Recognition of a bacterial DUF985 protein by a nanobody

The starting design is a 123-residue nanobody that sits against a bacterial DUF985 domain-containing protein, using its three complementarity-determining loops (CDRs) and part of its framework.

Target: MRERELIEGLGLEPHPEGGFYRRVYTSPHAHAAAGGERPTVTSIYYLMTAAQPCGRLHRNRSDILHFFLEGDPVEYHTVDAEGRLRVRVLGAGDARDLLVPGGWWKASRLPEGARYALVAEVVTPGFDFADHAFAEEADLPPAHRAALRQFLG

Starting nanobody: QVQLQESGGGLVQAGGSLRLSCTTSGRTLDDFVLSWFRQAPGEEREFVGAIWGEDGSTYYADSVKGRFTISRDNAKNTFYLQMNSLKTEDTAVYYCAARDLSRKTRRPGRMYWGQGTQVTVSS

Modelled complex:
């Protein structure tokens, strides 16, 4: 199975958000950011599989760029600063990249019937757990609570 | 509910060997990818390797490849980390973990962790 080959071949580990990942690059260059000094950029491989089809709803202070690498299309659910929910599909047609600005909520889903999706994620300023938070019920905009509850883990 | 408990940690000389065990309760190993992680003081938790509960296939981080081996015993609901040719850099708290691969819901899968066991490699 291709997803097993990817996990083993890329050395992917289980991710706290769901799915599998591996840190690929941490910049040796750093700068001051709102939460303290950070690497300029970090990047990962991130893999979703049919057995692990959802990424938990979370927020990061940093921007996250997503690049589709291979597999089936994946849904990204985002909530912007005004509380507006958007669903965008990465890996279908010409949709090969997605920016989620810092401060927005993000979750992901591999649709029913899909087998896997591999993406690269680039976080700038570089990833630090101090910048990351999983969503709780109270974080969900009332208008979208029912749609987003599935991603709370 | 799944509970994980490590055992077998201790003090060992560089070049020596040590075997860690992780006993699971509540569910069969077949449902999980079973993993070992380690964390040295002041460092982030590091992936060591994993075994697929379904069929026993394994893979490892580059830093331990060729020196560490993961195996399982489904009858005892236990999986193991055999550590050979130990280096002082292997000193860490070692954790076992299980990622639920059963597709009971469409929600994000659950990750279960053990309490950790100390391994100290002296020169």

Numbering is sequential along each chain and follows no antibody scheme. CDR2 lies against the target's N-terminal helix at Arg4, Ile7 and Glu8. Framework residues Phe37 and Phe47 meet target Glu13, CDR1 meets Phe20, and CDR3 spans target Pro14, the region around Gln52 and the C-terminus. All structures and binding effects described here are computed, and none has been tested experimentally. Each mutant carries one substitution in the parent sequence, meaning the best nanobody so far.

The binder bearing Tyr59 to Gln is predicted to fall far short of the parent sequence. This CDR2 tyrosine rests against target Ile7, Glu8, Gly11 and Leu12 and hydrogen-bonds to the Leu12 backbone. The mutant cannot be placed reliably, but glutamine presumably lacks the broad surface needed to cover the end of the helix.

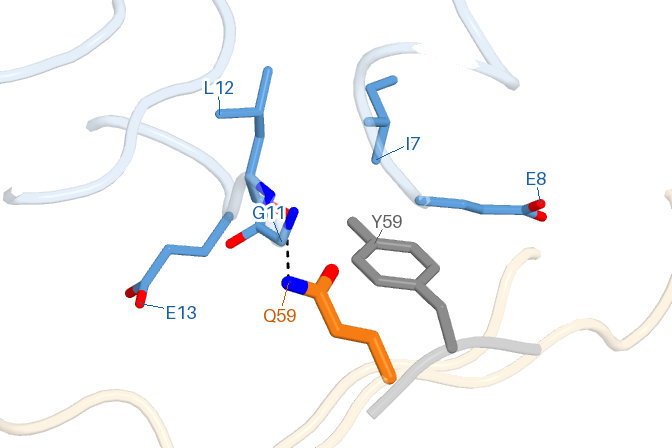
Tyr59 to Gln, with the old side chain gray, the new one orange, and target Ile7, Glu8, Gly11, Leu12 and Glu13 blue. Only one of the repeated predictions is pictured each time, with dashes for its possible hydrogen bonds; the description keeps to bonds found in a majority of the models.

The Arg107 to Thr mutant is compared with the parent sequence, and its modeled binding is worse. This CDR3 arginine only grazes target Cys54, Gln150 and Gly153, and the mutant's placement is uncertain, so the contacts do not explain the loss.

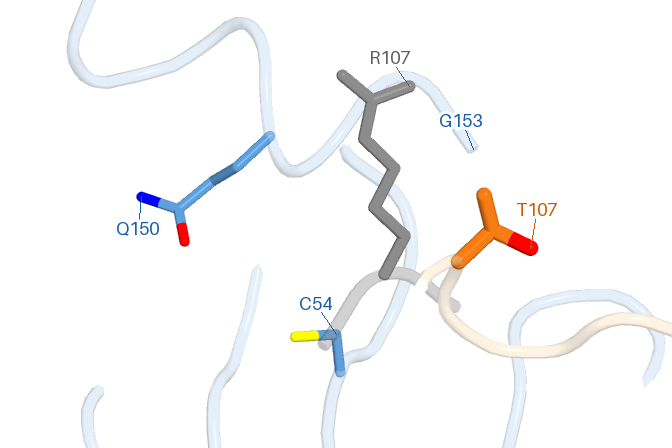
Arg107 to Thr, beside target Cys54, Gln150 and Gly153.

Should Arg107 to Leu be adopted, the target is expected to be held far more weakly. Again no dependable complex emerges. Since both a small polar and a hydrophobic replacement lose ground, arginine's reach or charge may matter near the target's C-terminus.

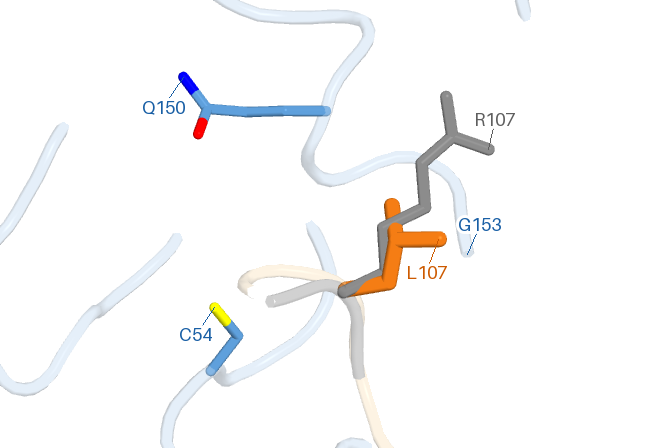
Arg107 to Leu, beside target Cys54, Gln150 and Gly153.

For Trp52 to Met, the predicted interface is much poorer than the parent's. In CDR2, the tryptophan lies against target Arg4 and Ile7 and donates a hydrogen bond to Glu8. Methionine's position is unresolved, but its lack of both a flat ring and a donor could account for the loss.

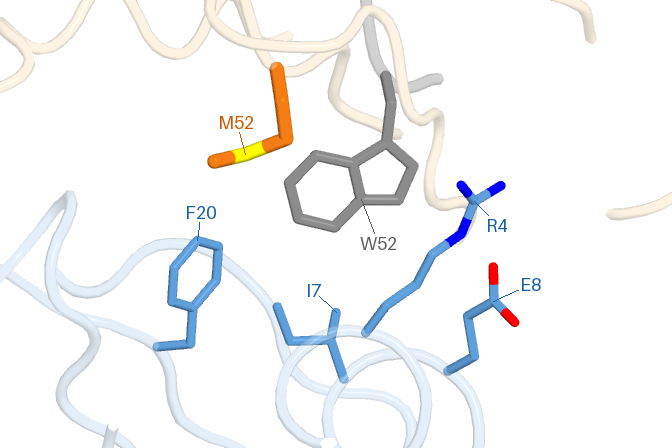
Trp52 to Met, with target Arg4, Ile7, Glu8 and Phe20.

The binder carrying Tyr59 to Lys greatly underperforms the parent sequence in the predictions. A positive charge might seem suited to target Glu8 and Glu13, yet no credible binding geometry results. Charge apparently cannot replace tyrosine's packing and its bond to the target backbone.

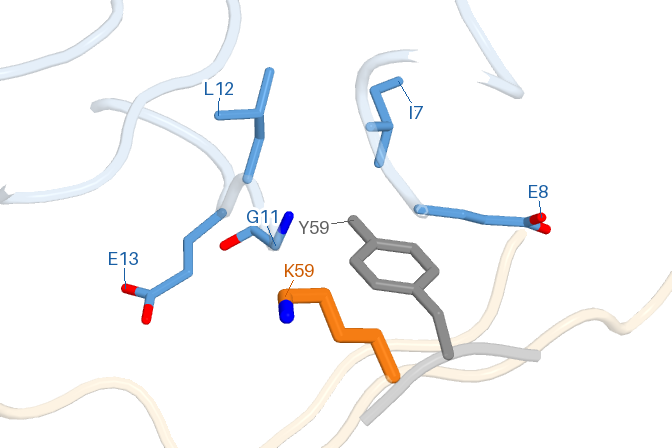
Tyr59 to Lys, with target Ile7, Glu8, Gly11, Leu12 and Glu13.

Set against the parent sequence, the Arg99 to Glu mutant has far worse computed binding. This CDR3 arginine contacts target Pro14 and Gln52 and hydrogen-bonds to Gln52 and the backbone of His15 and Gly19. The mutant has no trustworthy placement; a carboxylate is plausibly unwelcome near backbone carbonyls in an already acidic stretch of the target.

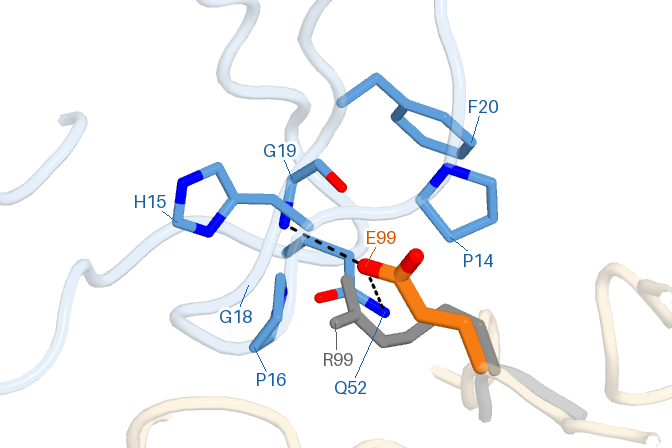
Arg99 to Glu, with target residues including Pro14, His15, Gly19 and Gln52.

If Asp55 to Ser is adopted, a much weaker hold is predicted. The CDR2 aspartate forms a salt bridge with target Arg4. Although the mutant complex is uncertain, neutral serine cannot supply that charge pairing, which is a likely cause.

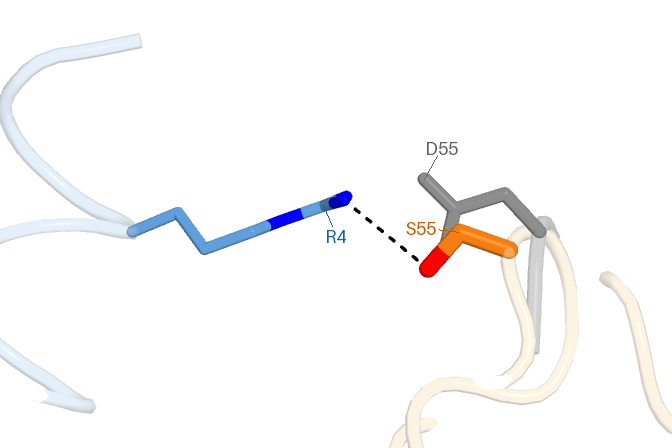
Asp55 to Ser, beside target Arg4.

With Met111 to Leu, the modeled interface is better than the parent's. Both side chains rest on target Pro14 from the end of CDR3, so the contact partner is unchanged. Branched, less flexible leucine may fit the proline ring at a smaller cost in conformational freedom. Leu111 joins the parent sequence.

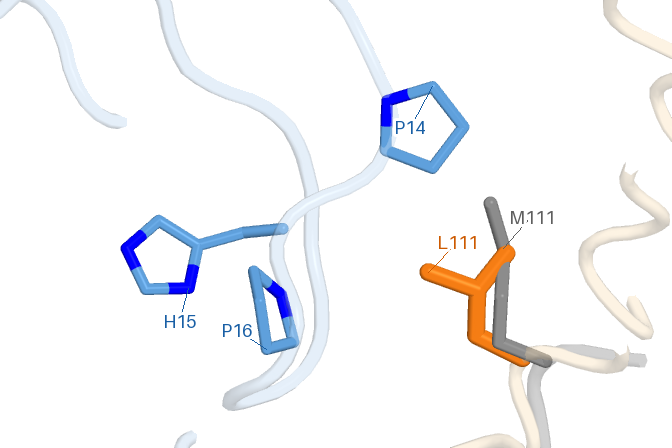
Met111 to Leu, with target Pro14, His15 and Pro16.

The binder bearing Asp100 to Leu is predicted to underperform this new parent. This CDR3 position bonds to target Gln52 through its backbone, and that bond survives. Elsewhere, binder Phe47 gains contact with target Pro14, but binder Trp52 loses its hydrogen bond to Glu8, Tyr59 its contact with Gly11, and Arg106 its salt bridge to Glu112. Such scattered changes suggest that the aspartate helps shape CDR3 and thereby seat the nanobody.

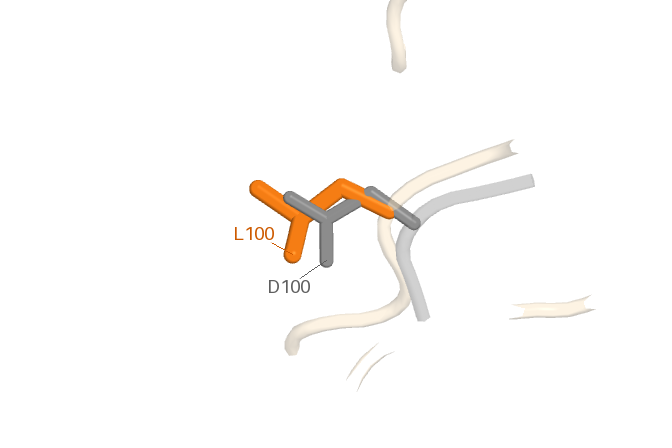
Asp100 to Leu, with no target residue close enough to be drawn.

The Arg103 to Tyr mutant is judged far worse than the parent sequence in predicted binding. This CDR3 arginine merely brushes target Ala51, and the mutant cannot be positioned with confidence. So light a contact leaves the large loss unexplained.

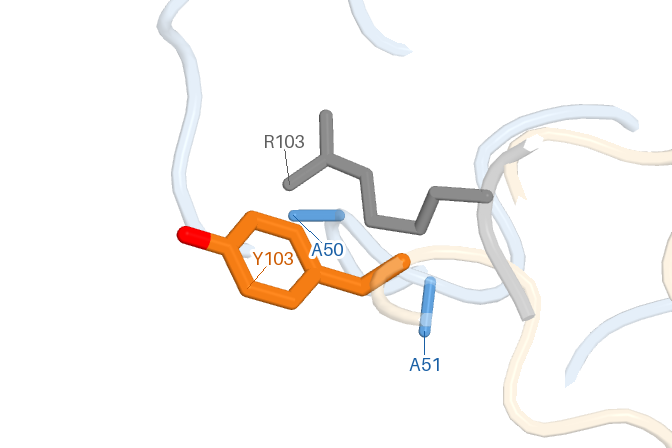
Arg103 to Tyr, overlaid on the parent's pose beside target Ala50 and Ala51.

Should Arg106 to His be adopted, the expected grip on the target is much weaker. This CDR3 arginine forms a salt bridge with target Glu112, despite lying near the like charge of target Arg109. No reliable mutant complex is available, but shorter, mostly neutral histidine probably forfeits more attraction than it relieves repulsion.

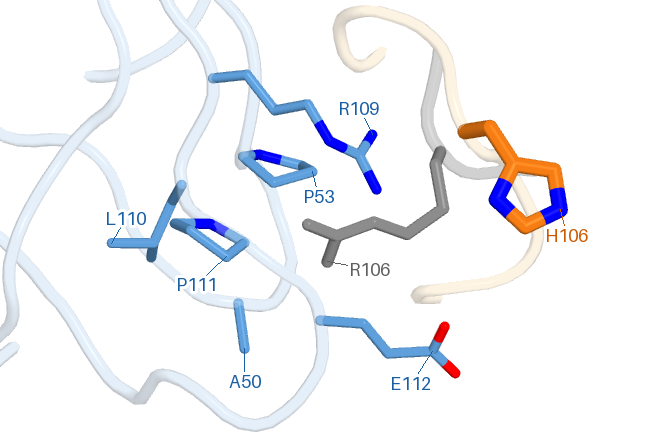
Arg106 to His, with target residues including Pro53, Arg109 and Glu112.

For Tyr59 to Leu, the computed interface is far worse than the parent's. Its geometry is uncertain, and leucine, though hydrophobic, cannot reproduce the side-chain bond to the target's Leu12 backbone. Together with glutamine and lysine, it suggests that this site favors a ring and a hydroxyl in combination.

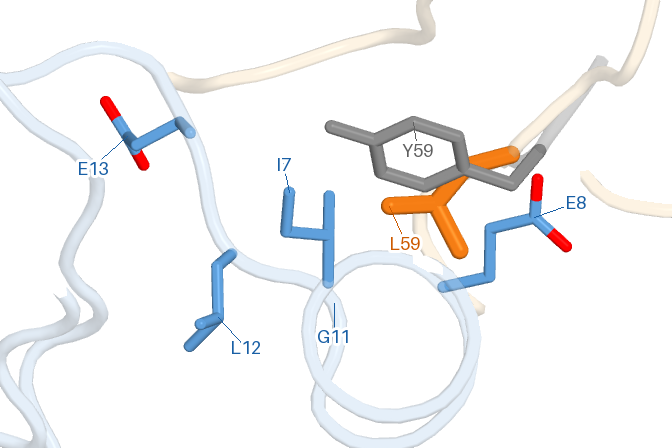
Tyr59 to Leu, overlaid on the parent's pose with target Ile7, Glu8, Gly11, Leu12 and Glu13.

The binder carrying Arg103 to Trp is predicted to trail the parent sequence by a wide margin. As with tyrosine, no dependable placement emerges, and arginine's faint contact with target Ala51 explains little. The loop may tolerate aromatic bulk poorly, or it may need the positive charge.

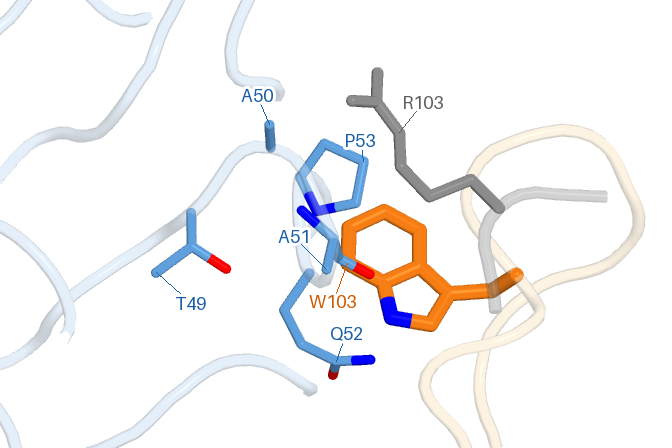
Arg103 to Trp, overlaid on the parent's pose beside target Thr49 through Pro53.

Compared with the parent sequence, the Val33 to Met mutant has far better modeled binding. In the parent, this CDR1 valine only just reaches target Phe20, whereas methionine lies against both Phe20 and Pro14. The longer, flexible side chain appears to fill nonpolar space that valine leaves open. Met33 is carried forward alongside Leu111.

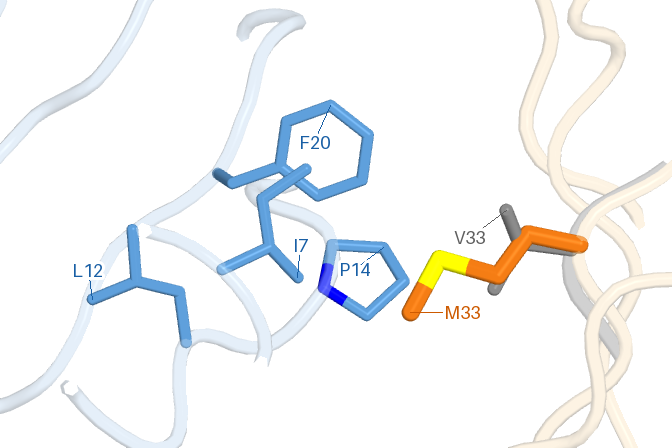
Val33 to Met, with target Ile7, Leu12, Pro14 and Phe20.

If Ser35 to Thr is adopted, the target is predicted to be held more weakly than by the updated parent. At the end of CDR1, threonine turns a glancing contact with target Pro14 into a full one, but binder Leu101 loses its contact with target Ala51. The extra methyl group may crowd an occupied site and displace CDR3.

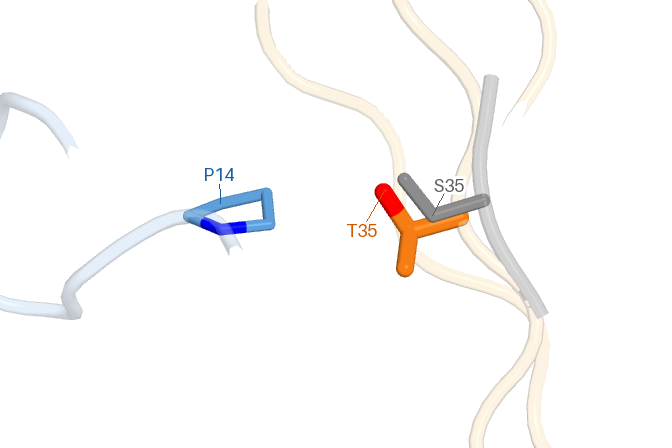
Ser35 to Thr, beside target Pro14.

With Asp100 to Thr, the predicted interface is much worse than the parent's. The mutant's placement is too uncertain to tell whether the backbone bond to target Gln52 persists. As with leucine, removing the aspartate may disturb the loop's conformation.

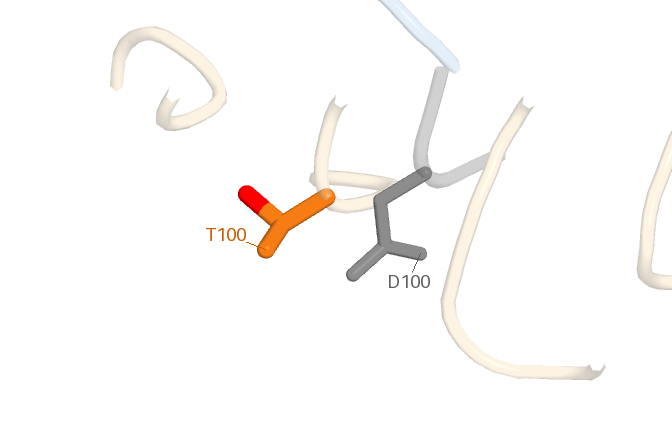
Asp100 to Thr, with no target residue near enough to appear.

The binder bearing Arg99 to Asn is predicted to perform about like the parent sequence. Asparagine keeps a hydrogen bond to target Gln52 and gains contact with Pro14, while giving up the backbone bonds to His15 and Gly19 and the packing against Gly18 and Gln52. Positive charge thus seems dispensable in this parent, and glutamate's earlier loss may reflect its negative charge. Arg99 is retained.

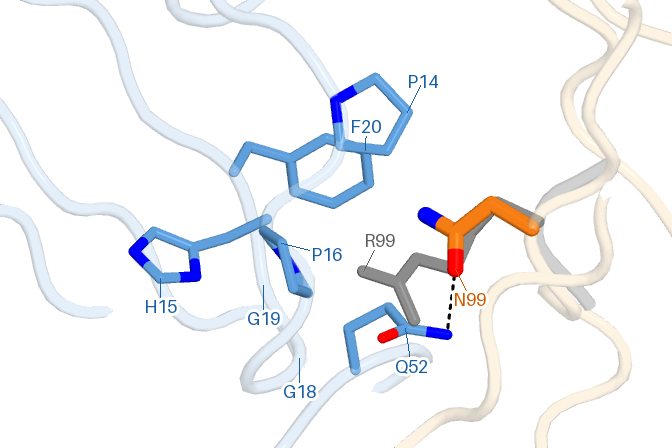
Arg99 to Asn, with target residues including Pro14, His15, Gly18, Gly19 and Gln52.

The best design overall combines Val33 to Met with Met111 to Leu. Its predicted binding is far better than that of the starting design, and its interface is modeled with confidence.

Final nanobody: QVQLQESGGGLVQAGGSLRLSCTTSGRTLDDFMLSWFRQAPGEEREFVGAIWGEDGSTYYADSVKGRFTISRDNAKNTFYLQMNSLKTEDTAVYYCAARDLSRKTRRPGRLYWGQGTQVTVSS

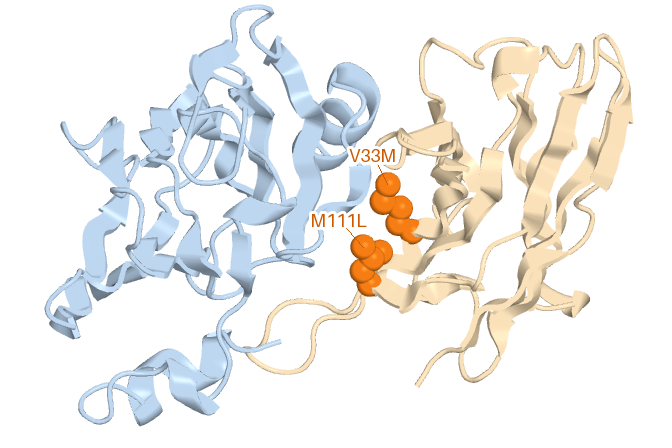
The final complex, with the target pale blue, the binder pale orange, and the Met33 and Leu111 side chains as orange spheres.

Against this target, the predictions favor well-fitted nonpolar side chains around its Pro14 and Phe20, supplied by binder Met33 and Leu111. Along the target's helix they favor hydrogen-bonding aromatics, binder Trp52 and Tyr59, with acidic Asp55 facing target Arg4. In CDR3 they favor Arg106 opposite target Glu112 and a hydrogen-bond donor, arginine or asparagine, at position 99 near target Gln52. They also favor keeping binder Asp100, Arg103 and Arg107, whose modest contacts seem to understate their roles. They disfavor removing the CDR2 rings or the salt bridges, placing an acid at binder position 99 or an aromatic at 103, and enlarging Ser35 to threonine, where a contact gained comes with another lost.